The target is an ATP-binding protein from Brevibacterium.

Target sequence: MEIKIGITQSTREITVESDLDAQQLKELVDSALTNRTPLVLEDGQRRVVVPADSIAYVDSGPSTQGRVGFGIS

Starting nanobody: QVQLVESGGGSVQAGGSLRLSCAASGNISRINTMGWFRQGPGKEREGVASILLAYSTPYYTDSVKGRFTISQDNAKNTIYLQMNSLKPEDTAMYFCAGRTAASLGLKHAEWWDYWGRGTQVTVSS

The predicted pose of the binder on its target:
Amino acid sequence: MEIKIGITQSTREITVESDLDAQQLKELVDSALTNRTPLVLEDGQRRVVVPADSIAYVDSGPSTQGRVGFGIS
Amino acid sequence: QVQLVESGGGSVQAGGSLRLSCAASGNISRINTMGWFRQGPGKEREGVASILLAYSTPYYTDSVKGRFTISQDNAKNTIYLQMNSLKPEDTAMYFCAGRTAASLGLKHAEWWDYWGRGTQVTVSS
């Protein structure tokens, strides 16, 4: 899935590709907020660490399908 | 300050089952996620399964999905790994691990905070 994390007091949005499902993501976010611990998501070699009090929203949806570039200029 | 103690390892024939246990003790209130990693001969340590303790939310590496089940008993501060339909390639030292961050990811063992000493699982053909 593609996960988008909104950051408090920022217009920037973090995008993460993850193999979590929606329920796993919801429970991770709930745990981070309740326990005031960082939310940590893995995207290949990329480690995305978001402090609990910096999370404004979490939005998830289908992964962007890979594109095969034919006719590349 | 944190101790993780594995048990339940042993030898079994292919197709068999084993159940691993990991008891956590000490200053464990900050642990959000526990899990199992394994290391076969000459291989790097790889993630097997993880569980988010607050919700019992499981996560599995692809090679064990449908065969292994991670679970917990909150009252005993213990997690389990039920391993069914075992294959010779499951032979490894299995390590219990714990983590303070809210995460289920298994790709990077080096990002986990606490480790047990491991229990050997051997699956013969």
């Amino acid at each position: 899935m593609e996960i988008k994390i909104g950051i408090t007091q920022s217009t920037r949005e973090i995008t993460v590709e993850s193999d979590l499902d929606a329920q796993q993501l919801k429970e991770l976010v709930d745990s981070a907020l309740t326990n005031r611990t960082p939310l940590v998501l893995e995207d290949g070699q990329r480690r995305v660490v978001v402090p609990a009090d910096s999370i404004a929203y979490v939005d998830s949806g289908p992964s962007t399908q890979g594109r095969v570039g034919f006719g590349i200029s | 300050q944190v101790q993780l103690v594995e048990s339940g390892g042993g030898s079994v024939q292919a197709g068999g089952s084993l159940r691993l246990s990991c008891a956590a003790s000490g200053n464990i209130s900050r642990i959000n996620t526990m899990g199992w990693f394994r290391q076969g001969p000459g291989k790097e340590r790889e993630g097997v399964a993880s569980i988010l303790l607050a919700y019992s939310t499981p996560y599995y590496t692809d090679s064990v999905k449908g065969r292994f089940t991670i679970s917990q008993d909150n009252a005993k501060n213990t997690i389990y790994l039920q391993m069914n339909s075992l294959k010779p390639e499951d032979t490894a030292m299995y390590f219990c691990a714990g983590r303070t961050a809210a995460s289920l990811g298994l790709k990077h063992a080096e990002w986990w905070d606490y480790w047990g000493r491991g229990t050997q699982v051997t699956v013969s053909s």

Every structure here is a prediction, and every binding outcome is inferred from those structures rather than measured.

## Trial 1: L52M

L52M, in CDR2, is predicted to bind more weakly than the starting design, which remains the reference (the best design so far). Leu52 rests against the target's helical residues Glu27, Leu28 and Ser31. With methionine the complex cannot be modelled confidently, so a poorer fit of the longer, flexible chain is only an inference.

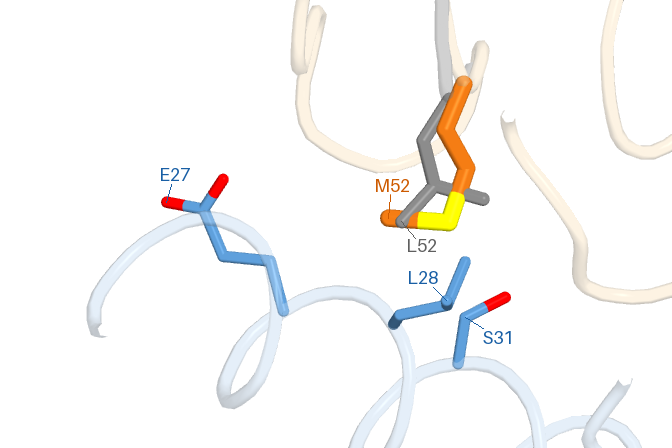
L52M with target Glu27, Leu28 and Ser31, showing the old side chain in gray, the new in orange and the target's residues in blue. Here and below, any dashes link polar atoms that lie close in one sampled model; only those that persist from model to model count as bonds in the text.

## Trial 2: T100Q and G105S

Predicted affinity decreases with the CDR3 pair T100Q and G105S. In the reference, Thr100 only grazes target Thr37, as Gly105 does target Glu42. The variant has no reliable pose, and this trial cannot separate the substitutions.

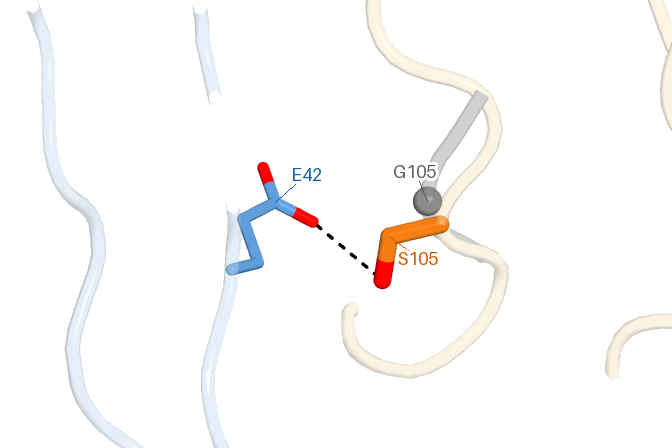
G105S beside target Glu42.

## Trial 3: L106I

L106I, in CDR3, is predicted to be neutral and is not kept. Both isomers make only marginal contact with target Glu42, so moving the side chain's branch probably changes little at the interface.

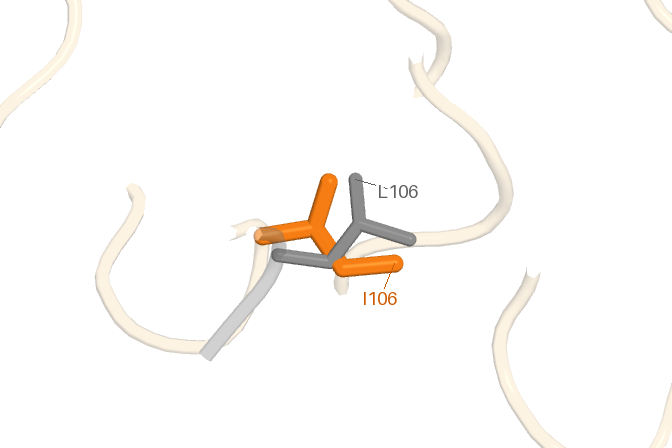
L106I, with no target residue near enough to draw.

## Trial 4: Y59E

The CDR2 substitution Y59E is predicted to be deleterious. Tyr59 hydrogen-bonds to Asp19 in a target loop and lies against both it and Leu20. Glutamate yields no dependable model, but it plausibly suffers from losing the ring and bringing negative charge near the aspartate.

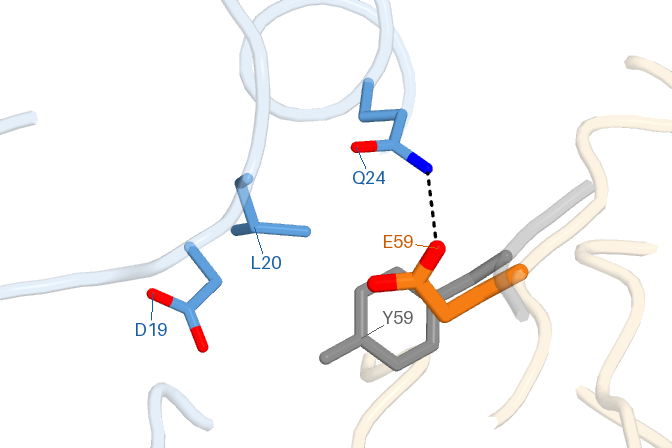
Y59E with target Asp19, Leu20 and Gln24.

## Trial 5: Y55R

Y55R, in CDR2, leaves predicted affinity about the same, and the reference stands. Tyr55 covers Glu27, Asp30 and Ser31 on the target helix. Arginine still lies along Glu27 and Ser31 and forms salt bridges with Glu27 and Asp30, while binder Ser103 gains a hydrogen bond to target Glu42.

These gains may be offset: the new positive charge sits near target Lys26, binder Asn32 loses its hydrogen bonds to target Asn35 and Thr37, and binder Leu52 loses its packing with Glu27.

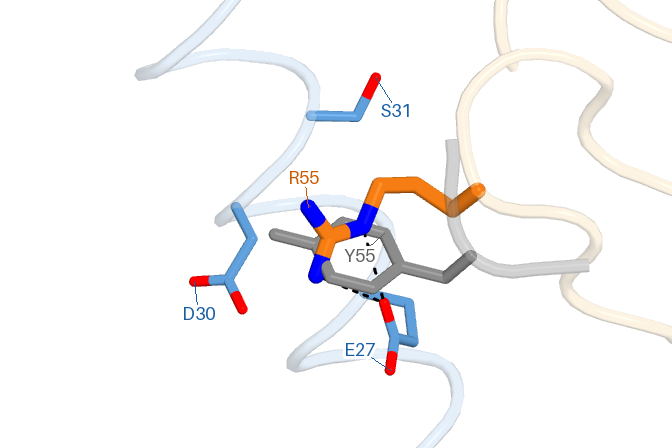
Y55R with target Glu27, Asp30 and Ser31.

## Trial 6: L52F

The L52F variant is predicted to bind worse. A rigid ring replaces the leucine that meets target Glu27, Leu28 and Ser31, and the binder's placement becomes uncertain. Together with the methionine result, this suggests that the site needs leucine's shape as well as its hydrophobicity.

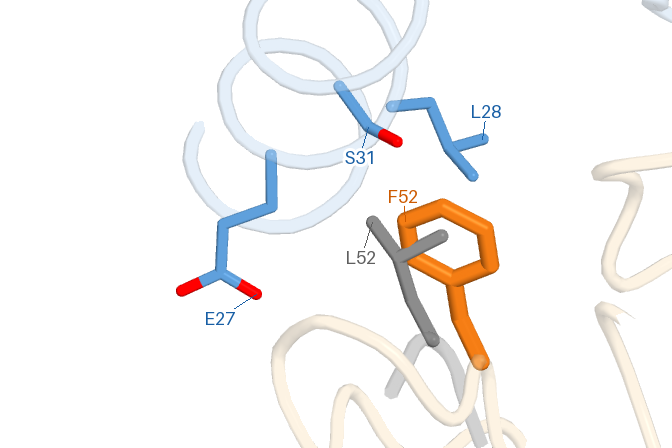
L52F with target Glu27, Leu28 and Ser31.

## Trial 7: N32Q and G105T

Combining N32Q in CDR1 with G105T in CDR3 decreases predicted affinity. Asn32 hydrogen-bonds to target Asn35 and Thr37, while Gly105 skims target Glu42. A longer amide could misalign those bonds, or threonine could crowd the loop, but with no trustworthy pose the cause stays open.

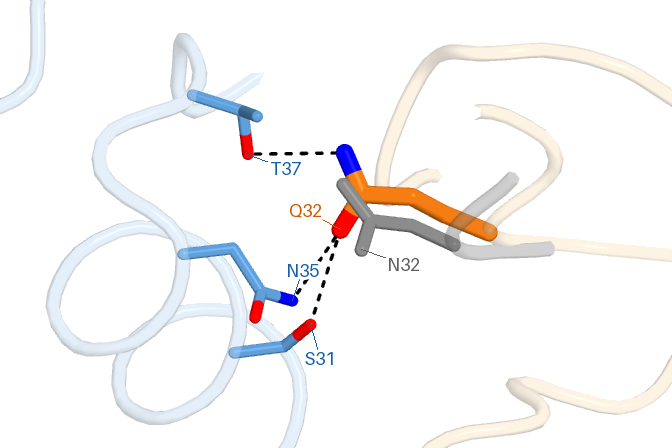
N32Q with target Ser31, Asn35 and Thr37.

## Trial 8: G105S

On its own, G105S is predicted to be deleterious, so it could account for trial 2 without T100Q. Gly105 hardly meets target Glu42, and the serine variant cannot be placed reliably, so contacts offer no explanation. The loop may need glycine's small size or backbone freedom.

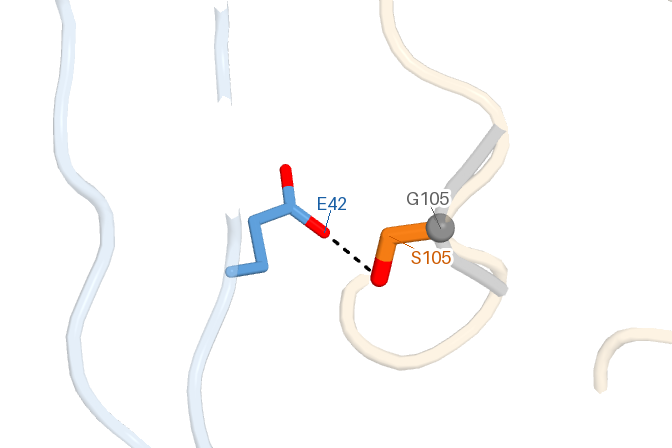
G105S near target Glu42.

## Trial 9: L104G

With L104G in CDR3, the nanobody is predicted to bind far more weakly. Leu104 nestles among target Leu20, Gln24 and Leu28, where a loop meets the helix. Glycine gives no convincing complex, and removing the side chain probably strips away a hydrophobic anchor.

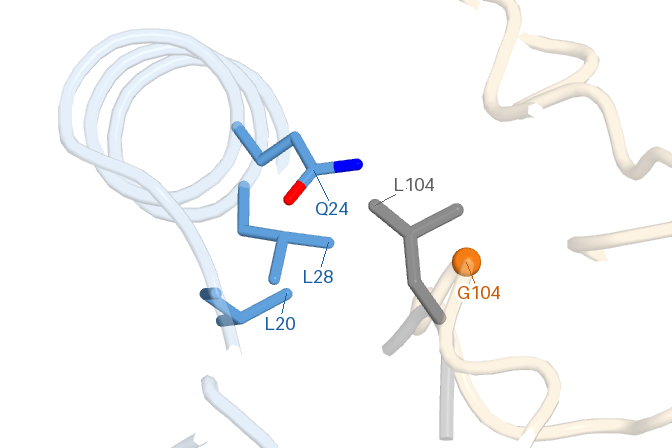
L104G with target Leu20, Gln24 and Leu28.

## Trial 10: A54Q

With A54Q in CDR2, the nanobody is predicted to bind more tightly, and this variant becomes the reference. Ala54 has no consistent contact with the target. Glutamine reaches the target helix, lying against Ser31 and Thr34 and hydrogen-bonding to Ser31 and Asn35. Its length and its amide, which can both donate and accept hydrogen bonds, appear to suit this polar patch.

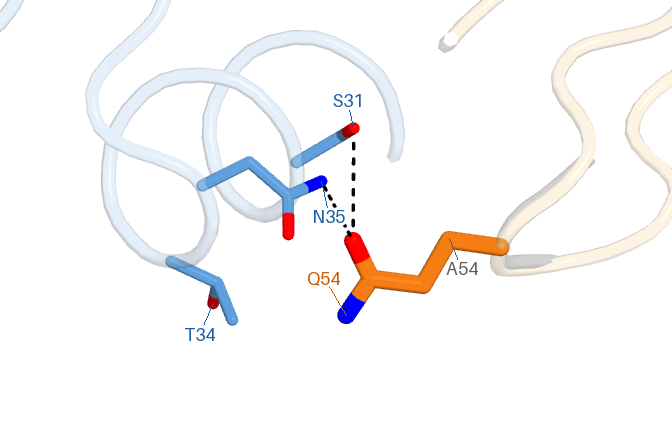
A54Q with target Ser31, Thr34 and Asn35.

## Trial 11: K107R

The CDR3 substitution K107R is predicted to be neutral, leaving the reference unchanged. Lysine and arginine both bond to target Glu42 through the binder's backbone, an interaction that needs no particular side chain, and both carry a positive charge.

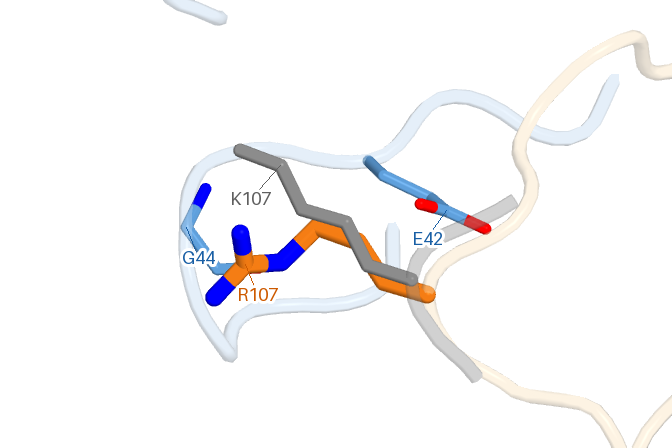
K107R with target Glu42 and Gly44.

## Trial 12: Y59H

Predicted affinity decreases with Y59H. Histidine finds a hydrogen bond to target Gln24 but gives up tyrosine's bond to target Asp19 and its packing with Asp19 and Leu20. As with glutamate, the likely cost is losing a large ring whose hydroxyl reaches this loop.

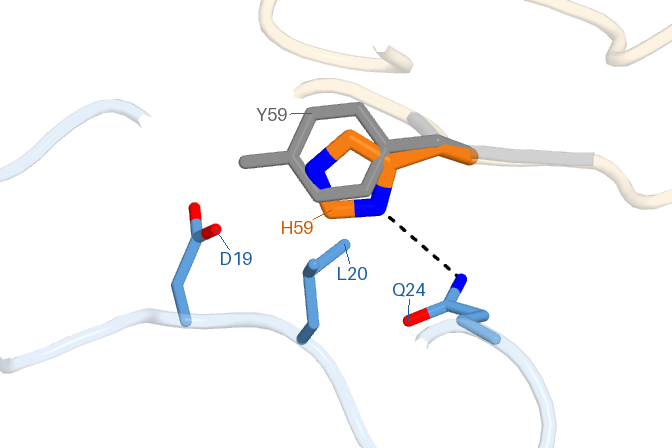
Y59H with target Asp19, Leu20 and Gln24.

## Trial 13: N32Q and Y55F

The variant carrying N32Q and Y55F is predicted to bind worse. Gln32 only brushes target Ser31, Asn35 and Thr37, without asparagine's hydrogen bonds, whereas Phe55 keeps tyrosine's contacts with target Glu27, Asp30 and Ser31.

Binder Ala102 also loses its backbone pairing with target Pro38 and Val40 and its contact with Ala32. A new salt bridge from binder Arg99 and a hydrogen bond from Ser103, both to target Glu42, evidently do not compensate. The contacts point toward N32Q, but neither substitution is isolated.

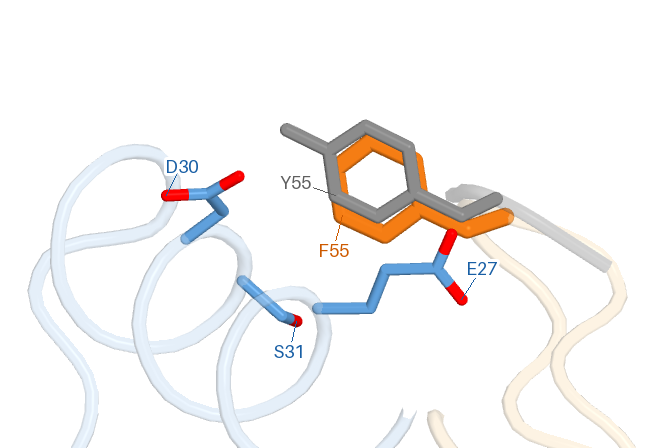
Y55F with target Glu27, Asp30 and Ser31.

## Trial 14: W111Y

W111Y, in CDR3, is predicted to be beneficial and joins A54Q in the reference. Tryptophan leans on target Glu42 and Arg47, and tyrosine keeps only Arg47. Binder Leu106 gains a backbone hydrogen bond to Glu42, and binder Asn32 settles against target Asn35.

Meanwhile, binder Thr57, Ala101 and Leu104 lose packing with target Glu27, Val40 and Leu20, respectively, and binder Asp62 approaches the target's like-charged Asp19. The smaller ring may let CDR3 sit better along the target strand, though such mixed changes do not clearly explain the gain.

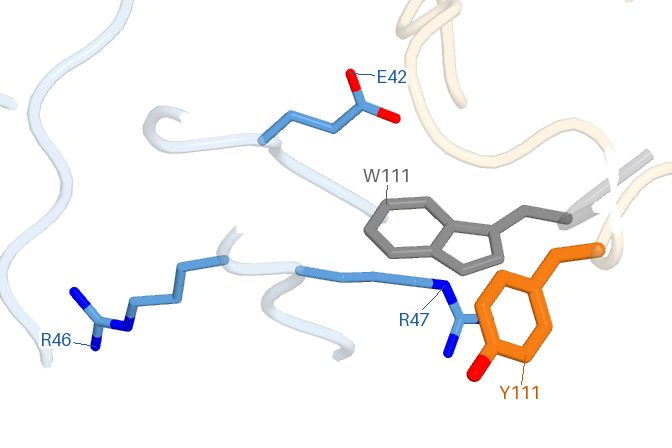
W111Y with target Glu42, Arg46 and Arg47.

## Trial 15: Y55Q

Predicted affinity decreases sharply with Y55Q. Glutamine still meets target Glu27 and Ser31, and trades packing with Asp30 for a hydrogen bond. Binder Thr57 regains packing with Glu27, while binder Lys107 loses it with target Glu42. These modest shifts do not explain so large a drop. Glutamine may lack both tyrosine's broad surface and the charge with which arginine seems to compensate.

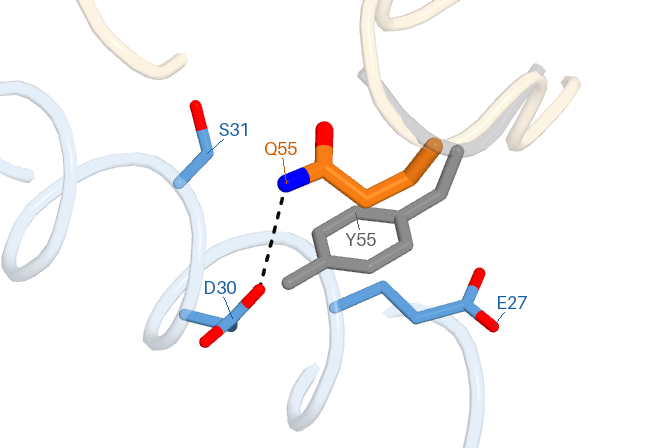
Y55Q with target Glu27, Asp30 and Ser31.

## Trial 16: R99L and K107R

With R99L and K107R in CDR3, the design is predicted to bind better, and both enter the reference. Arg99 sits close to target Arg47, whereas leucine removes that like-charge pairing and makes no lasting contact itself. Arg107 retains lysine's backbone bond and packing with target Glu42, and now also touches target Gly44 and hydrogen-bonds to its backbone. Binder Asn32 loses its packing with target Asn35.

K107R alone is neutral on an earlier reference, which hints that relieving repulsion matters, but R99L is not tested alone and both may contribute.

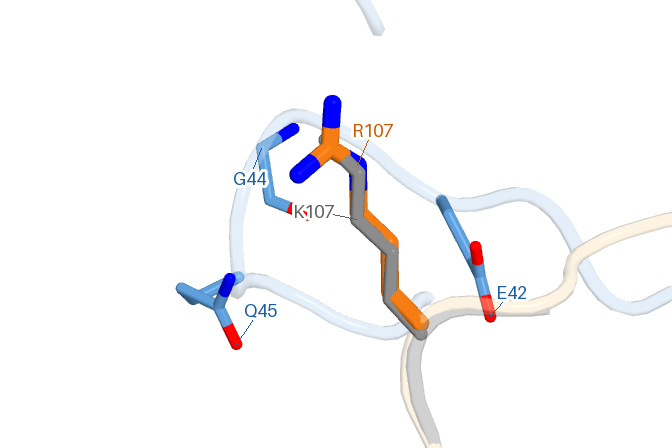
K107R with target Glu42, Gly44 and Gln45.

## Trial 17: G105H

G105H is predicted to be deleterious. Where glycine scarcely reaches the target, histidine presses against its Leu20, Leu41 and Glu42 and bonds to the Glu42 backbone. However, binder Leu106 loses its backbone bond to Glu42, and binder Arg107 its packing there. The added contacts seem to come at the expense of the loop's existing fit.

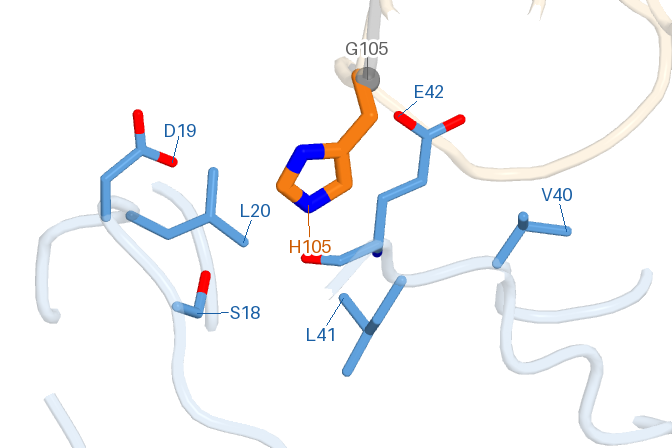
G105H with target Ser18, Asp19, Leu20, Val40, Leu41 and Glu42.

## Trial 18: G105T

The G105T variant is predicted to bind far worse. Threonine turns glycine's slight contact with target Glu42 into packing and a hydrogen bond, yet the backbone bond from binder Leu106 disappears again, and binder His108 loses packing with target Arg47. Branching close to the backbone may make threonine especially hard for this loop to accommodate.

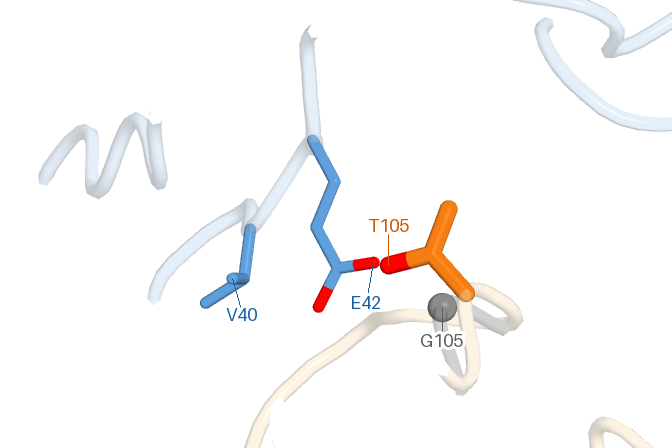
G105T with target Val40 and Glu42.

## Trial 19: Y111H

Y111H leaves predicted affinity essentially unchanged and is not carried forward. Histidine lies against target Arg47 as tyrosine does, suggesting that either single aromatic ring serves here.

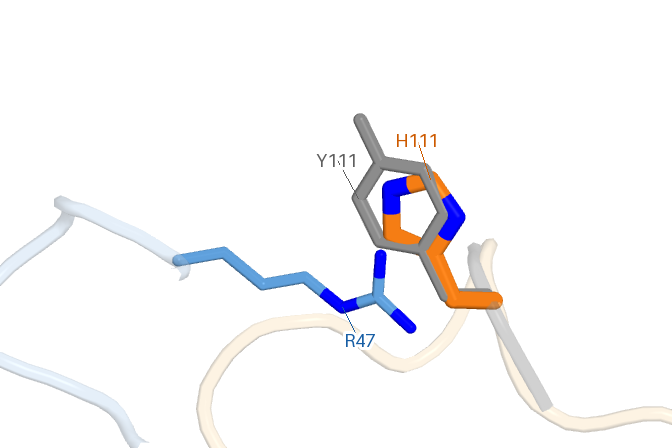
Y111H beside target Arg47.

## The best design

The best design carries A54Q, R99L, K107R and W111Y. It is predicted to bind far more tightly than the starting nanobody, with a confidently modelled interface.

Final sequence: QVQLVESGGGSVQAGGSLRLSCAASGNISRINTMGWFRQGPGKEREGVASILLQYSTPYYTDSVKGRFTISQDNAKNTIYLQMNSLKPEDTAMYFCAGLTAASLGLRHAEYWDYWGRGTQVTVSS

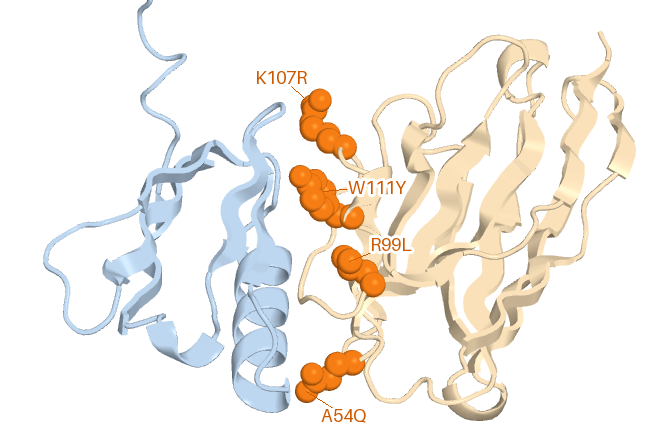
The final complex, with the target in pale blue, the binder in pale orange and the side chains that differ from the start as orange spheres.

## What the predictions favor

Along the target helix and its neighboring loops, the predictions favor leucines at binder positions 52 and 104, both against target Leu28, and a tyrosine at 59 reaching target Asp19. Position 55 suits tyrosine and tolerates arginine opposite the helix's acidic residues. The polar end of the helix favors amides, with binder Gln54 and Asn32 both bonding to target Asn35.

Along the target's strands, CDR3 relies heavily on hydrogen bonds involving backbone, made by Ala102, Ser103, Leu106, Arg107 and His108. The models prefer glycine at 105, tyrosine or histidine at 111 against target Arg47, and uncharged leucine at 99 together with arginine at 107.

The predictions argue against methionine or phenylalanine at binder position 52, glutamine at 55, glutamate or histidine at 59, and removing the side chain at 104. Glutamine at 32 is suspect, though seen only in pairs. Serine, histidine and threonine at 105 all lower predicted affinity, even where they add contacts of their own.